The target is an anti-sigma factor antagonist from Bacteroidales, or possibly one domain of it: MNVTIKEQDGNMVAFLAGSLDTAAAAETEKAMSPLNDVKGKDIIIDCTDLEYISSAGLRIFLGILQNAQTKGGHVYIKGINDKVRAIFAITGFSNIFQFK

The starting binder is a nanobody of 125 residues: QVQLVESGGGVVQPGRSLRLSCAASGSISSIEVMGWYRQAPGKQRELVASIWIAVGFPNYADSVKGRFTISRDNSKNTMYLQMNSLKPEDTAVYYCYALDLSGLLRRGGEAYTYWGQGTQVTVSS

A model of the two together, with the target as the first chain:
Amino acid sequence: MNVTIKEQDGNMVAFLAGSLDTAAAAETEKAMSPLNDVKGKDIIIDCTDLEYISSAGLRIFLGILQNAQTKGGHVYIKGINDKVRAIFAITGFSNIFQFK
Amino acid sequence: QVQLVESGGGVVQPGRSLRLSCAASGSISSIEVMGWYRQAPGKQRELVASIWIAVGFPNYADSVKGRFTISRDNSKNTMYLQMNSLKPEDTAVYYCYALDLSGLLRRGGEAYTYWGQGTQVTVSS
């Protein structure tokens, strides 16, 4: 599970690759923690190479969204596969996040 | 096992309010999402509102945004749906649901959904 964070076109983009299972959750949360310092910019979580997400991973996404909303930013999800999309549908994430 | 018991349904006039309750009991520590679906006669069950228990983050169907509010009382393991400005099209059986996502902690696992028995809401003039 790899996380790369870059600023692109005034947005903060986190690129996720691999499986965000329970074993990877703590390291992934730490690696994504710089997104909690973003103010006034949009955040894009690029899931193009994300193969799987556990409930622990979903909680990381919620924490990022909640923090961004308090700071006036938006969080977009990009590139989810059919398996991850199904998980987002049953958890209500499809109604919580904006998708690109 | 999780048991969900709805209450608060009834017959009301358009423009009035109702508050639904859903009391959860049993092995509820693994429940991560709770919410409400509704089903009108001859229609498919549709999501109305849900909330992530740990963070208290709600979501709503477009048809109820600004009118309905989901909330919970952790001390009583009870979830509420405040339904304001009710319309005839809100008439349905409202089902509480709860998602156990512990199966998704492992690859190849599945989520499990618990349902209540439903409570009738009728909005008619």
């Amino acid at each position: 599970m790899n996380v790369t964070i870059k600023e692109q076109d005034g947005n903060m983009v986190a690129f996720l690759a691999g499986s965000l299972d329970t074993a990877a959750a703590a390291e992934t949360e730490k690696a994504m923690s710089p997104l909690n310092d973003v103010k006034g910019k949009d955040i894009i979580i690029d899931c193009t190479d994300l193969e799987y997400i556990s409930s622990a991973g979903l909680r990381i996404f919620l924490g990022i969204l909640q923090n961004a909303q308090t700071k006036g930013g938006h969080v977009y999800i990009k590139g989810i596969n059919d398996k991850v999309r199904a998980i987002f549908a049953i958890t209500g994430f499809s109604n919580i996040f904006q998708f690109k | 096992q999780v048991q969900l018991v709805e209450s608060g349904g009834g017959v009301v006039q358009p423009g009035r309010s109702l508050r639904l309750s859903c009391a959860a009991s049993g092995s509820i520590s693994s429940i991560e999402v709770m919410g409400w679906y509704r089903q009108a006669p001859g229609k498919q069950r549709e999501l109305v509102a849900s909330i992530w228990i740990a963070v208290g983050f709600p979501n709503y169907a477009d048809s109820v945004k600004g009118r309905f509010t989901i909330s919970r009382d952790n001390s009583k393991n009870t979830m509420y749906l405040q339904m304001n400005s009710l319309k005839p099209e809100d008439t349905a059986v409202y089902y509480c649901y709860a998602l156990d996502l512990s199966g998704l902690l492992r690859r190849g696992g599945e989520a499990y959904t618990y349902w209540g028995q439903g409570t009738q809401v009728t909005v008619s003039s």

The site in question combines target loop residues, including Asp21 and Tyr52 to Ser54, with helical surface at Thr22, from Ser55 to Gln69 and from Ile87 to Ile96. Numbering is sequential along each chain, with no antibody scheme. All structures and outcomes here are computed, and none has been checked by experiment. The starting nanobody cannot be placed on the target with confidence.

The mutant Leu101Ile + Arg106Ile + Ala111Ser is inferior to the start by the score. These CDR3 changes move a branch point, remove a charge and add a hydroxyl. Neither design is reliably docked, so no contact accounts for the difference.

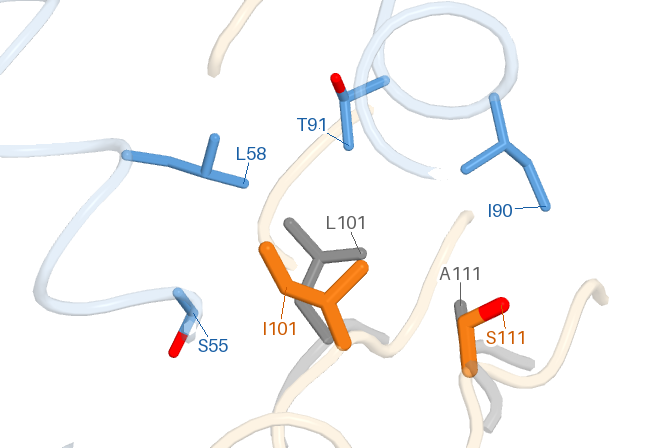
Leu101Ile and Ala111Ser near target Ser55, Leu58, Ile90 and Thr91, with old side chains gray, new ones orange and target residues blue. The close-ups each come from a single predicted structure, whose polar contacts are dashed; only those that persist from model to model count as bonds in the text.

Leu105Ala + Arg107Pro, also in CDR3, is predicted to be very helpful. A defined complex appears, in which the backbone of Ala105 hydrogen-bonds to the target's Thr22 and Pro107 rests against the target's Tyr52. A small side chain may let the loop approach closely, while proline may stiffen it and offers a ring to the aromatic face. This mutant cannot separate those effects, and both changes enter the best design so far.

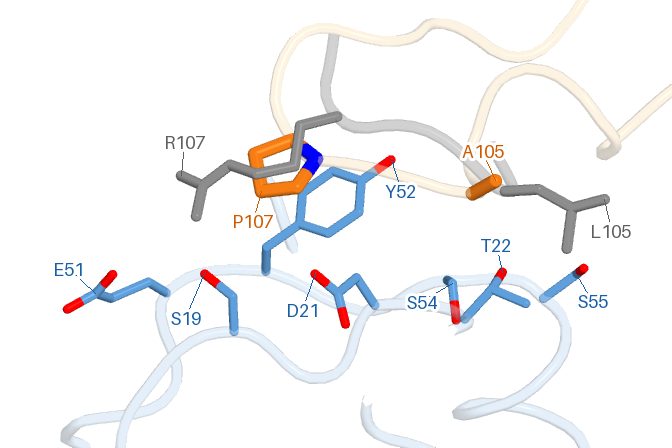
Leu105Ala and Arg107Pro with target Asp21, Thr22, Tyr52, Ser54 and Ser55.

Trp52Thr + Tyr97Trp is far inferior to that design, and the model no longer finds a reliable complex. In CDR2, Trp52 lies against the target's Leu58, Leu62, Thr91 and Phe93 and hydrogen-bonds to the Thr91 backbone, whereas Tyr97 of CDR3 only grazes the target's Ile90. Threonine is probably too small to cover the tryptophan's hydrophobic patch, though extra bulk at 97 may share the blame.

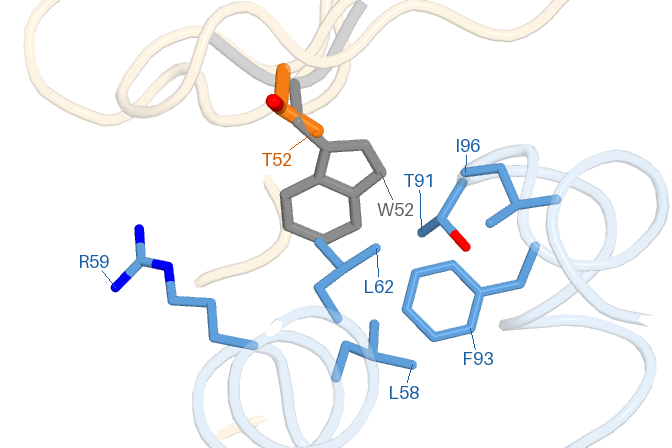
Trp52Thr, laid onto the earlier design's pose, with target Leu58, Leu62, Thr91 and Phe93.

The single CDR1 change Glu32Met is predicted to be harmful. Glutamate forms a salt bridge with the target's Arg59 and a hydrogen bond with its Ser55, while methionine merely leans on Ser55. The two side chains have similar reach, which suggests that charge and hydrogen bonding are what count here.

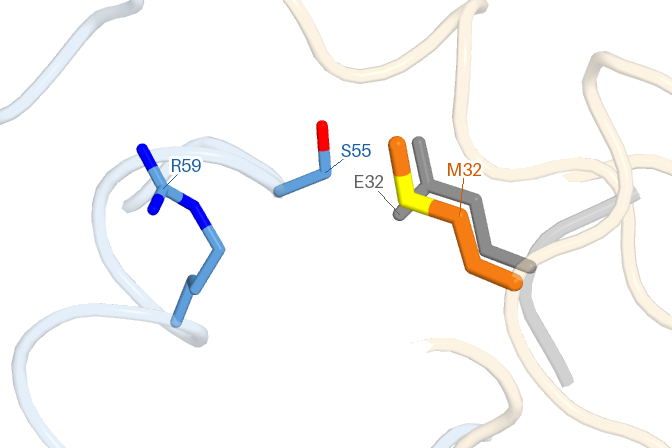
Glu32Met with target Ser55 and Arg59.

Ser50Pro + Leu101Asn is inferior by a wide margin. Ser50 in CDR2 brushes the target's Thr91 and Gly92, but proline makes no lasting contact. Leu101 spans the target's Ser55 and Thr91, and asparagine keeps only Ser55. The binder's Asn59 also loses its hydrogen bond to the target's Asn95. Lost nonpolar contact, a strand distorted by proline, or both could be responsible.

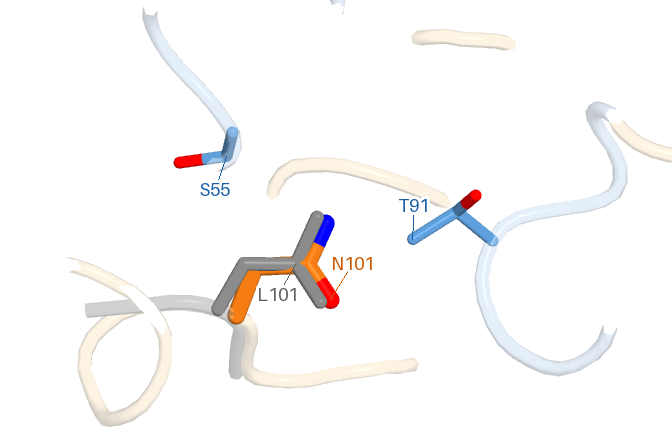
Leu101Asn with target Ser55 and Thr91.

The score also falls with Phe57Thr + Leu104Ile + Arg106Val. Phe57 in CDR2 covers the target's Leu62, Leu65, Gln66 and Ile96, whereas threonine meets only Gln66, adding a backbone hydrogen bond to it. At 104, isoleucine touches the target's Ser54 and Ser55 instead of Ile87. Positions 104 and 106 both keep their backbone bonds to the target's Tyr52, so reduced hydrophobic coverage is the likeliest cost.

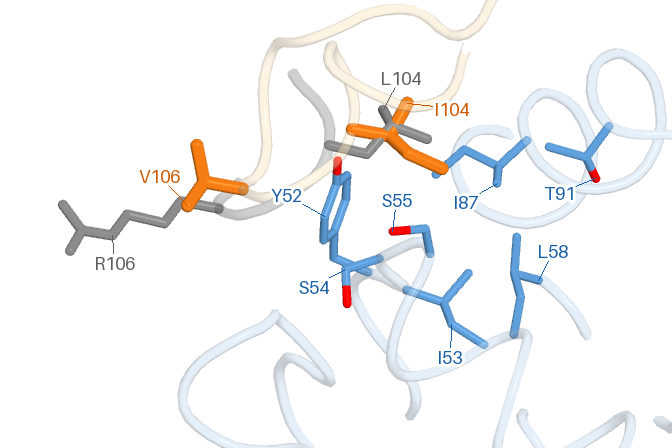
Leu104Ile and Arg106Val with target Tyr52, Ser54, Ser55 and Ile87.

Leu104Asn + Ala105Tyr + Pro107Met is predicted to be severely harmful, leaving the binder's position uncertain. The changes alter the CDR3 stretch that meets the target's Ile87, Thr22 and Tyr52. A polar group replaces a hydrophobic one, a large ring replaces a methyl and the proline's constraint disappears, and any of these might unseat the loop.

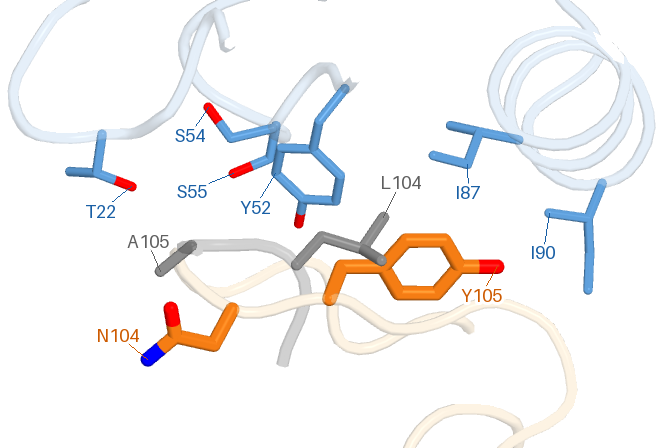
Leu104Asn and Ala105Tyr with target Thr22, Tyr52 and Ile87.

By the score, Trp52Tyr is inferior. Tyrosine keeps the hydrogen bond to the target's Thr91 backbone and the contacts with Leu62 and Phe93, but gives up packing against Leu58 and Thr91 while reaching Ile96. Nearby, the binder's Val55 gains the target's Leu62, and its Asn59 switches its hydrogen bond from the target's Asn95 to the Gly92 backbone. The broader indole ring appears to fit this patch better.

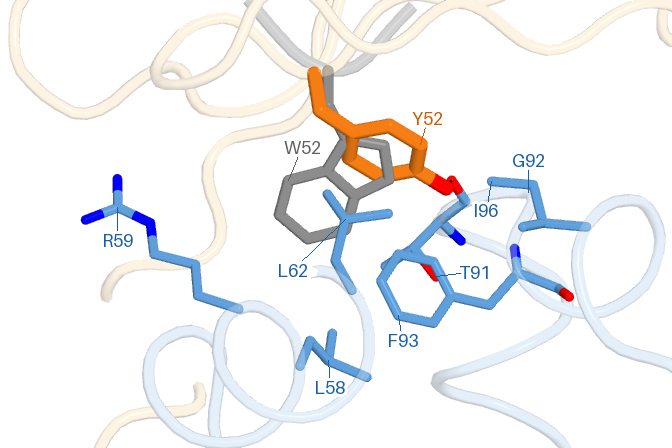
Trp52Tyr with target Leu58, Leu62, Thr91, Phe93 and Ile96.

Phe57Asn + Leu104Val is predicted to do great harm, and no dependable binding mode remains. Asparagine is a poor partner for the target's Leu62, Leu65 and Ile96, and valine may be too short to reach its Ile87. Two separate hydrophobic contacts are probably weakened at once, in unknown proportion.

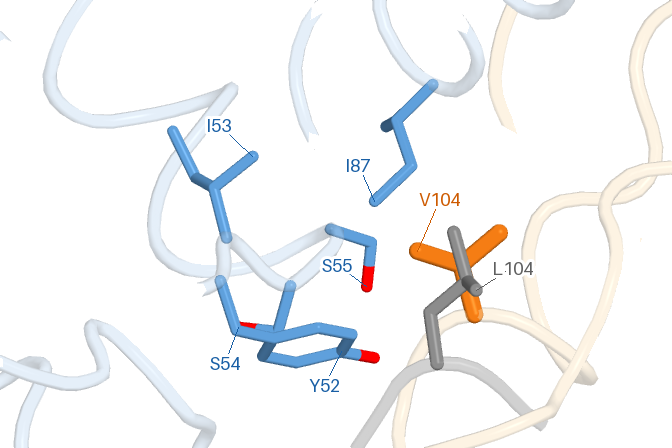
Leu104Val with target Tyr52, Ser54, Ser55 and Ile87.

Ala111Gly in CDR3 gives an inferior mutant. Both residues only skim the target's Ile90, yet two distant hydrogen bonds vanish, from the binder's Trp52 to the target's Thr91 backbone and from its Asn59 to the target's Asn95. The local contact does not explain this, although a looser loop might shift the whole binder.

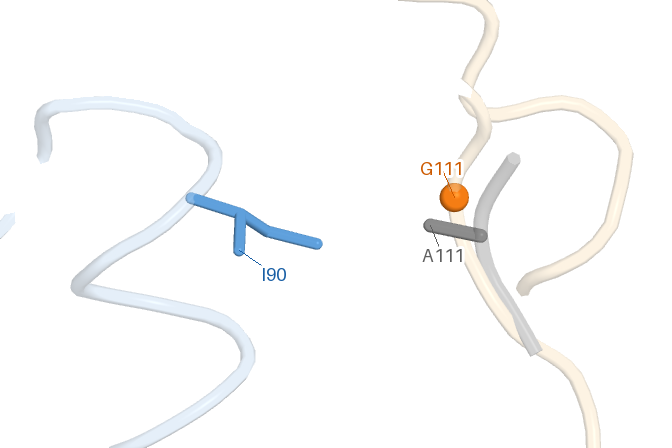
Ala111Gly with target Ile90.

For Val33Leu + Tyr97Phe, the predicted harm is large and the docking becomes unreliable. Val33 in CDR1 and Tyr97 make only glancing contact with the target's Thr91 and Ile90, respectively. Such light contacts hardly explain the result, and these residues may instead support the binder's own loops.

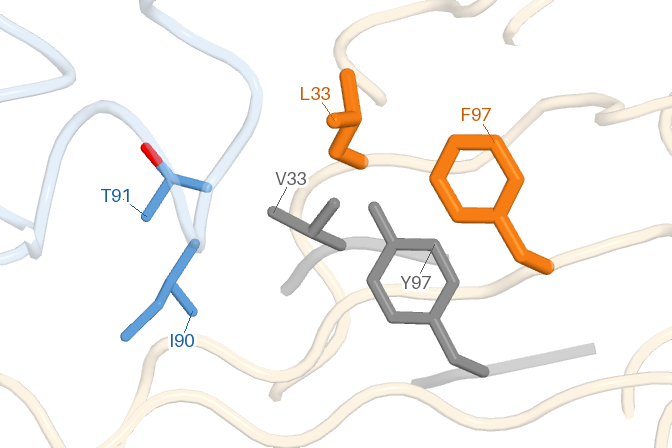
Val33Leu and Tyr97Phe with target Ile90 and Thr91.

Ala105Leu, which restores the starting residue, is far inferior by the score. The defined complex is lost, and with it the backbone hydrogen bonds to the target's Thr22. Pro107 is still present, so proline alone is insufficient and the alanine matters in its own right. There is probably no room for a large side chain when the backbone comes this close.

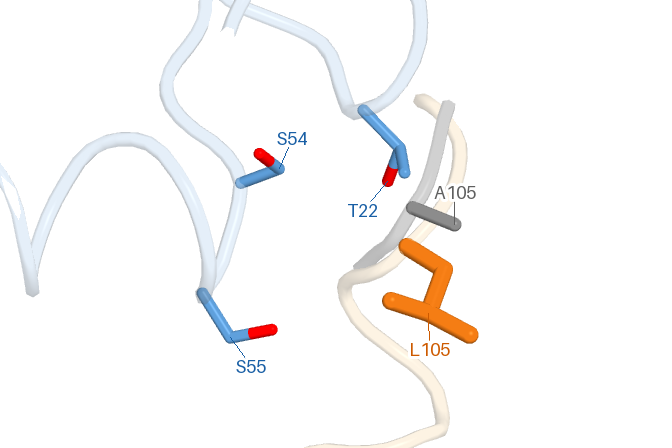
Ala105Leu with target Thr22, Ser54 and Ser55.

Arg106Ser is predicted to be harmless, scoring about the same, and is not carried forward. Either residue hydrogen-bonds to the target's Tyr52 through its own backbone, so the long, charged side chain seems dispensable.

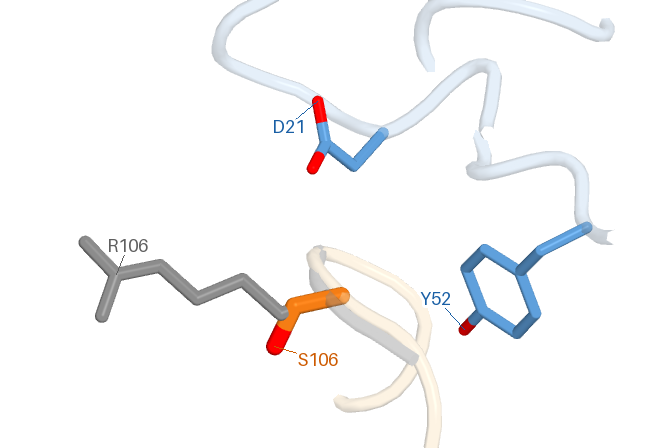
Arg106Ser with target Asp21 and Tyr52.

Arg106Gly is predicted to be helpful and joins the best design so far. Glycine keeps the bond to the target's Tyr52 while its neighbors rearrange. Leu104 gives up its own bond to Tyr52, gains a backbone-to-backbone bond with the target's Ser55 and contacts Ser54, and Ala105 now bonds to Tyr52. Since serine brings no such benefit, glycine's backbone freedom, more than the loss of charge, may let the loop settle.

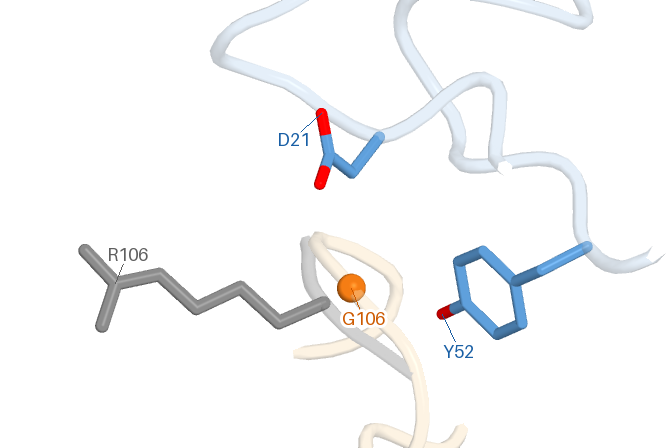
Arg106Gly with target Asp21 and Tyr52.

Against this glycine-bearing design, Glu32Met + Leu99Tyr + Gly109Leu is greatly inferior, with no trustworthy placement. It removes the salt bridge to the target's Arg59, already a costly change on its own. In CDR3, it also enlarges Leu99, which sits against the target's Ile90 and Thr91, and adds a side chain to Gly109, whose backbone bonds to the target's Tyr52. Crowding at either position could deepen the loss.

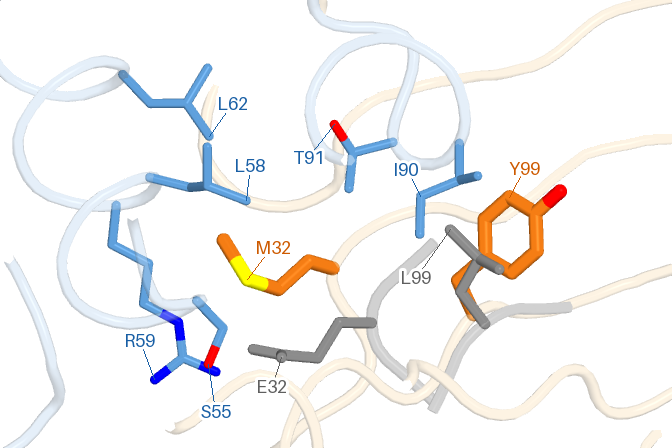
Leu99Tyr and Glu32Met with target Arg59, Ile90 and Thr91.

Asn59Phe + Leu101Ile is predicted to be harmful. Phenylalanine in CDR2 retains contact with the target's Gly92 and Ile96 but loses Asn95 and the hydrogen bond to it. Isoleucine still touches the target's Ser55, but loses Leu101's backbone bond to that residue and its contact with Thr91, and the binder's Leu104 leaves the target's Ser54. Branching next to the backbone may fit poorly at 101, though the changes are not tested separately.

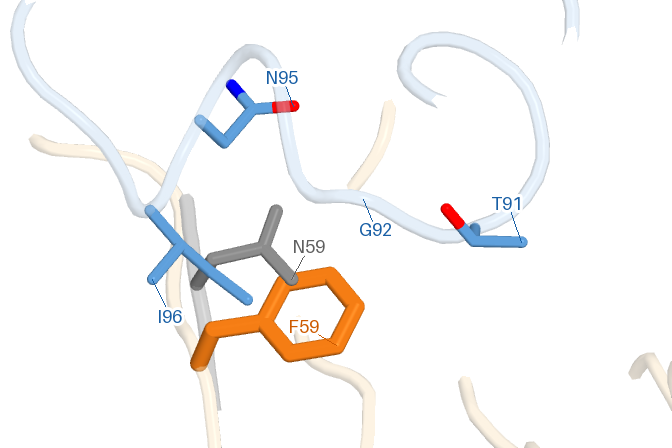
Asn59Phe with target Gly92, Asn95 and Ile96.

Pro58Leu + Asn59Phe + Ala111Ile is superior by the score, and all three changes are kept. Ile111 turns a marginal contact with the target's Ile90 into real packing. Phe59 lies against the target's Asn95 and Ile96, giving up Gly92 and the hydrogen bond, while neither residue at 58 touches the target consistently. The binder's framework Leu47 gains the target's Asn95 and its Val55 gains the target's Arg59, although the hydrogen bonds from Trp52 to target Thr91 and from Ala105 to target Tyr52 disappear. Added nonpolar contact plausibly outweighs those losses, but no single change can be credited.

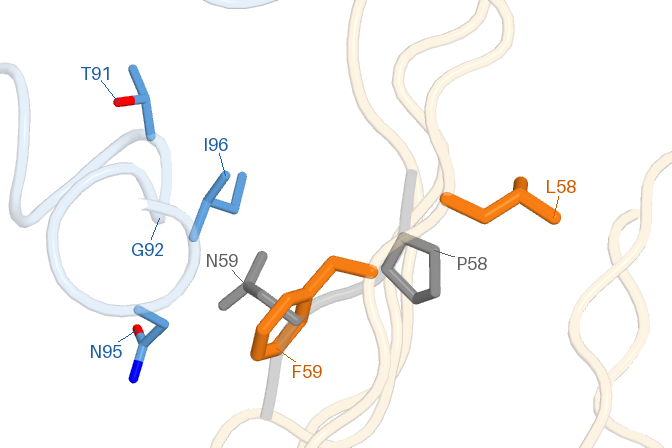
Asn59Phe and Pro58Leu with target Gly92, Asn95 and Ile96.

The best design overall carries Pro58Leu + Asn59Phe + Leu105Ala + Arg106Gly + Arg107Pro + Ala111Ile. It is far superior to the start by the score, and its interface is predicted with confidence.

Its sequence is: QVQLVESGGGVVQPGRSLRLSCAASGSISSIEVMGWYRQAPGKQRELVASIWIAVGFLFYADSVKGRFTISRDNSKNTMYLQMNSLKPEDTAVYYCYALDLSGLAGPGGEIYTYWGQGTQVTVSS

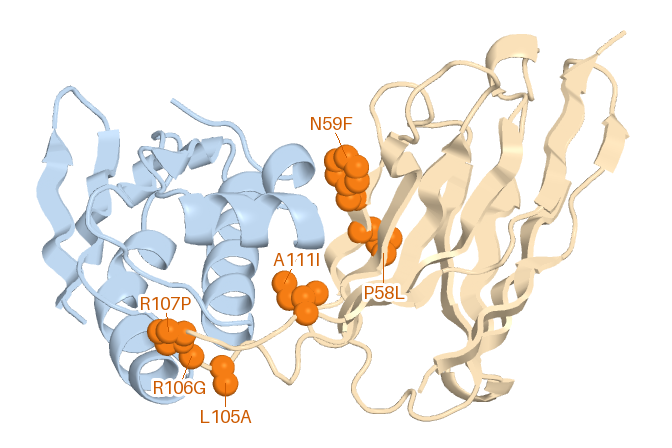
The whole final complex, with the target pale blue, the binder pale orange and side chains that differ from the start as orange spheres.

On this target, the predictions favor broad hydrophobic coverage of the helices. Binder position 52 does best with tryptophan against the target's Leu58, Leu62, Thr91 and Phe93, and position 57 carries phenylalanine against Leu62, Leu65, Gln66 and Ile96. Binder leucines at 99, 101 and 104 meet the target surface around Ile90, Thr91, Ser55 and Ile87. Every mutant that replaces one of these leucines or Phe57 is inferior, though always with other changes present. At binder position 32, the predictions favor glutamate opposite the target's Arg59. Phenylalanine at 59 and isoleucine at 111 extend the binder's nonpolar surface toward the target's Ile96 and Ile90, but are supported only as a group with Leu58.

Around the target's Thr22, Tyr52 and Ser55, the predictions favor a close approach by the CDR3 backbone, with alanine at 105, glycine at 106 and, less certainly, proline at 107. The clearest things to avoid in the binder are bulk at 105, a smaller ring at 52, loss of the acid at 32 and glycine at 111. Even conservative changes at the lightly contacting positions 33 and 97 are predicted to be very harmful when made together.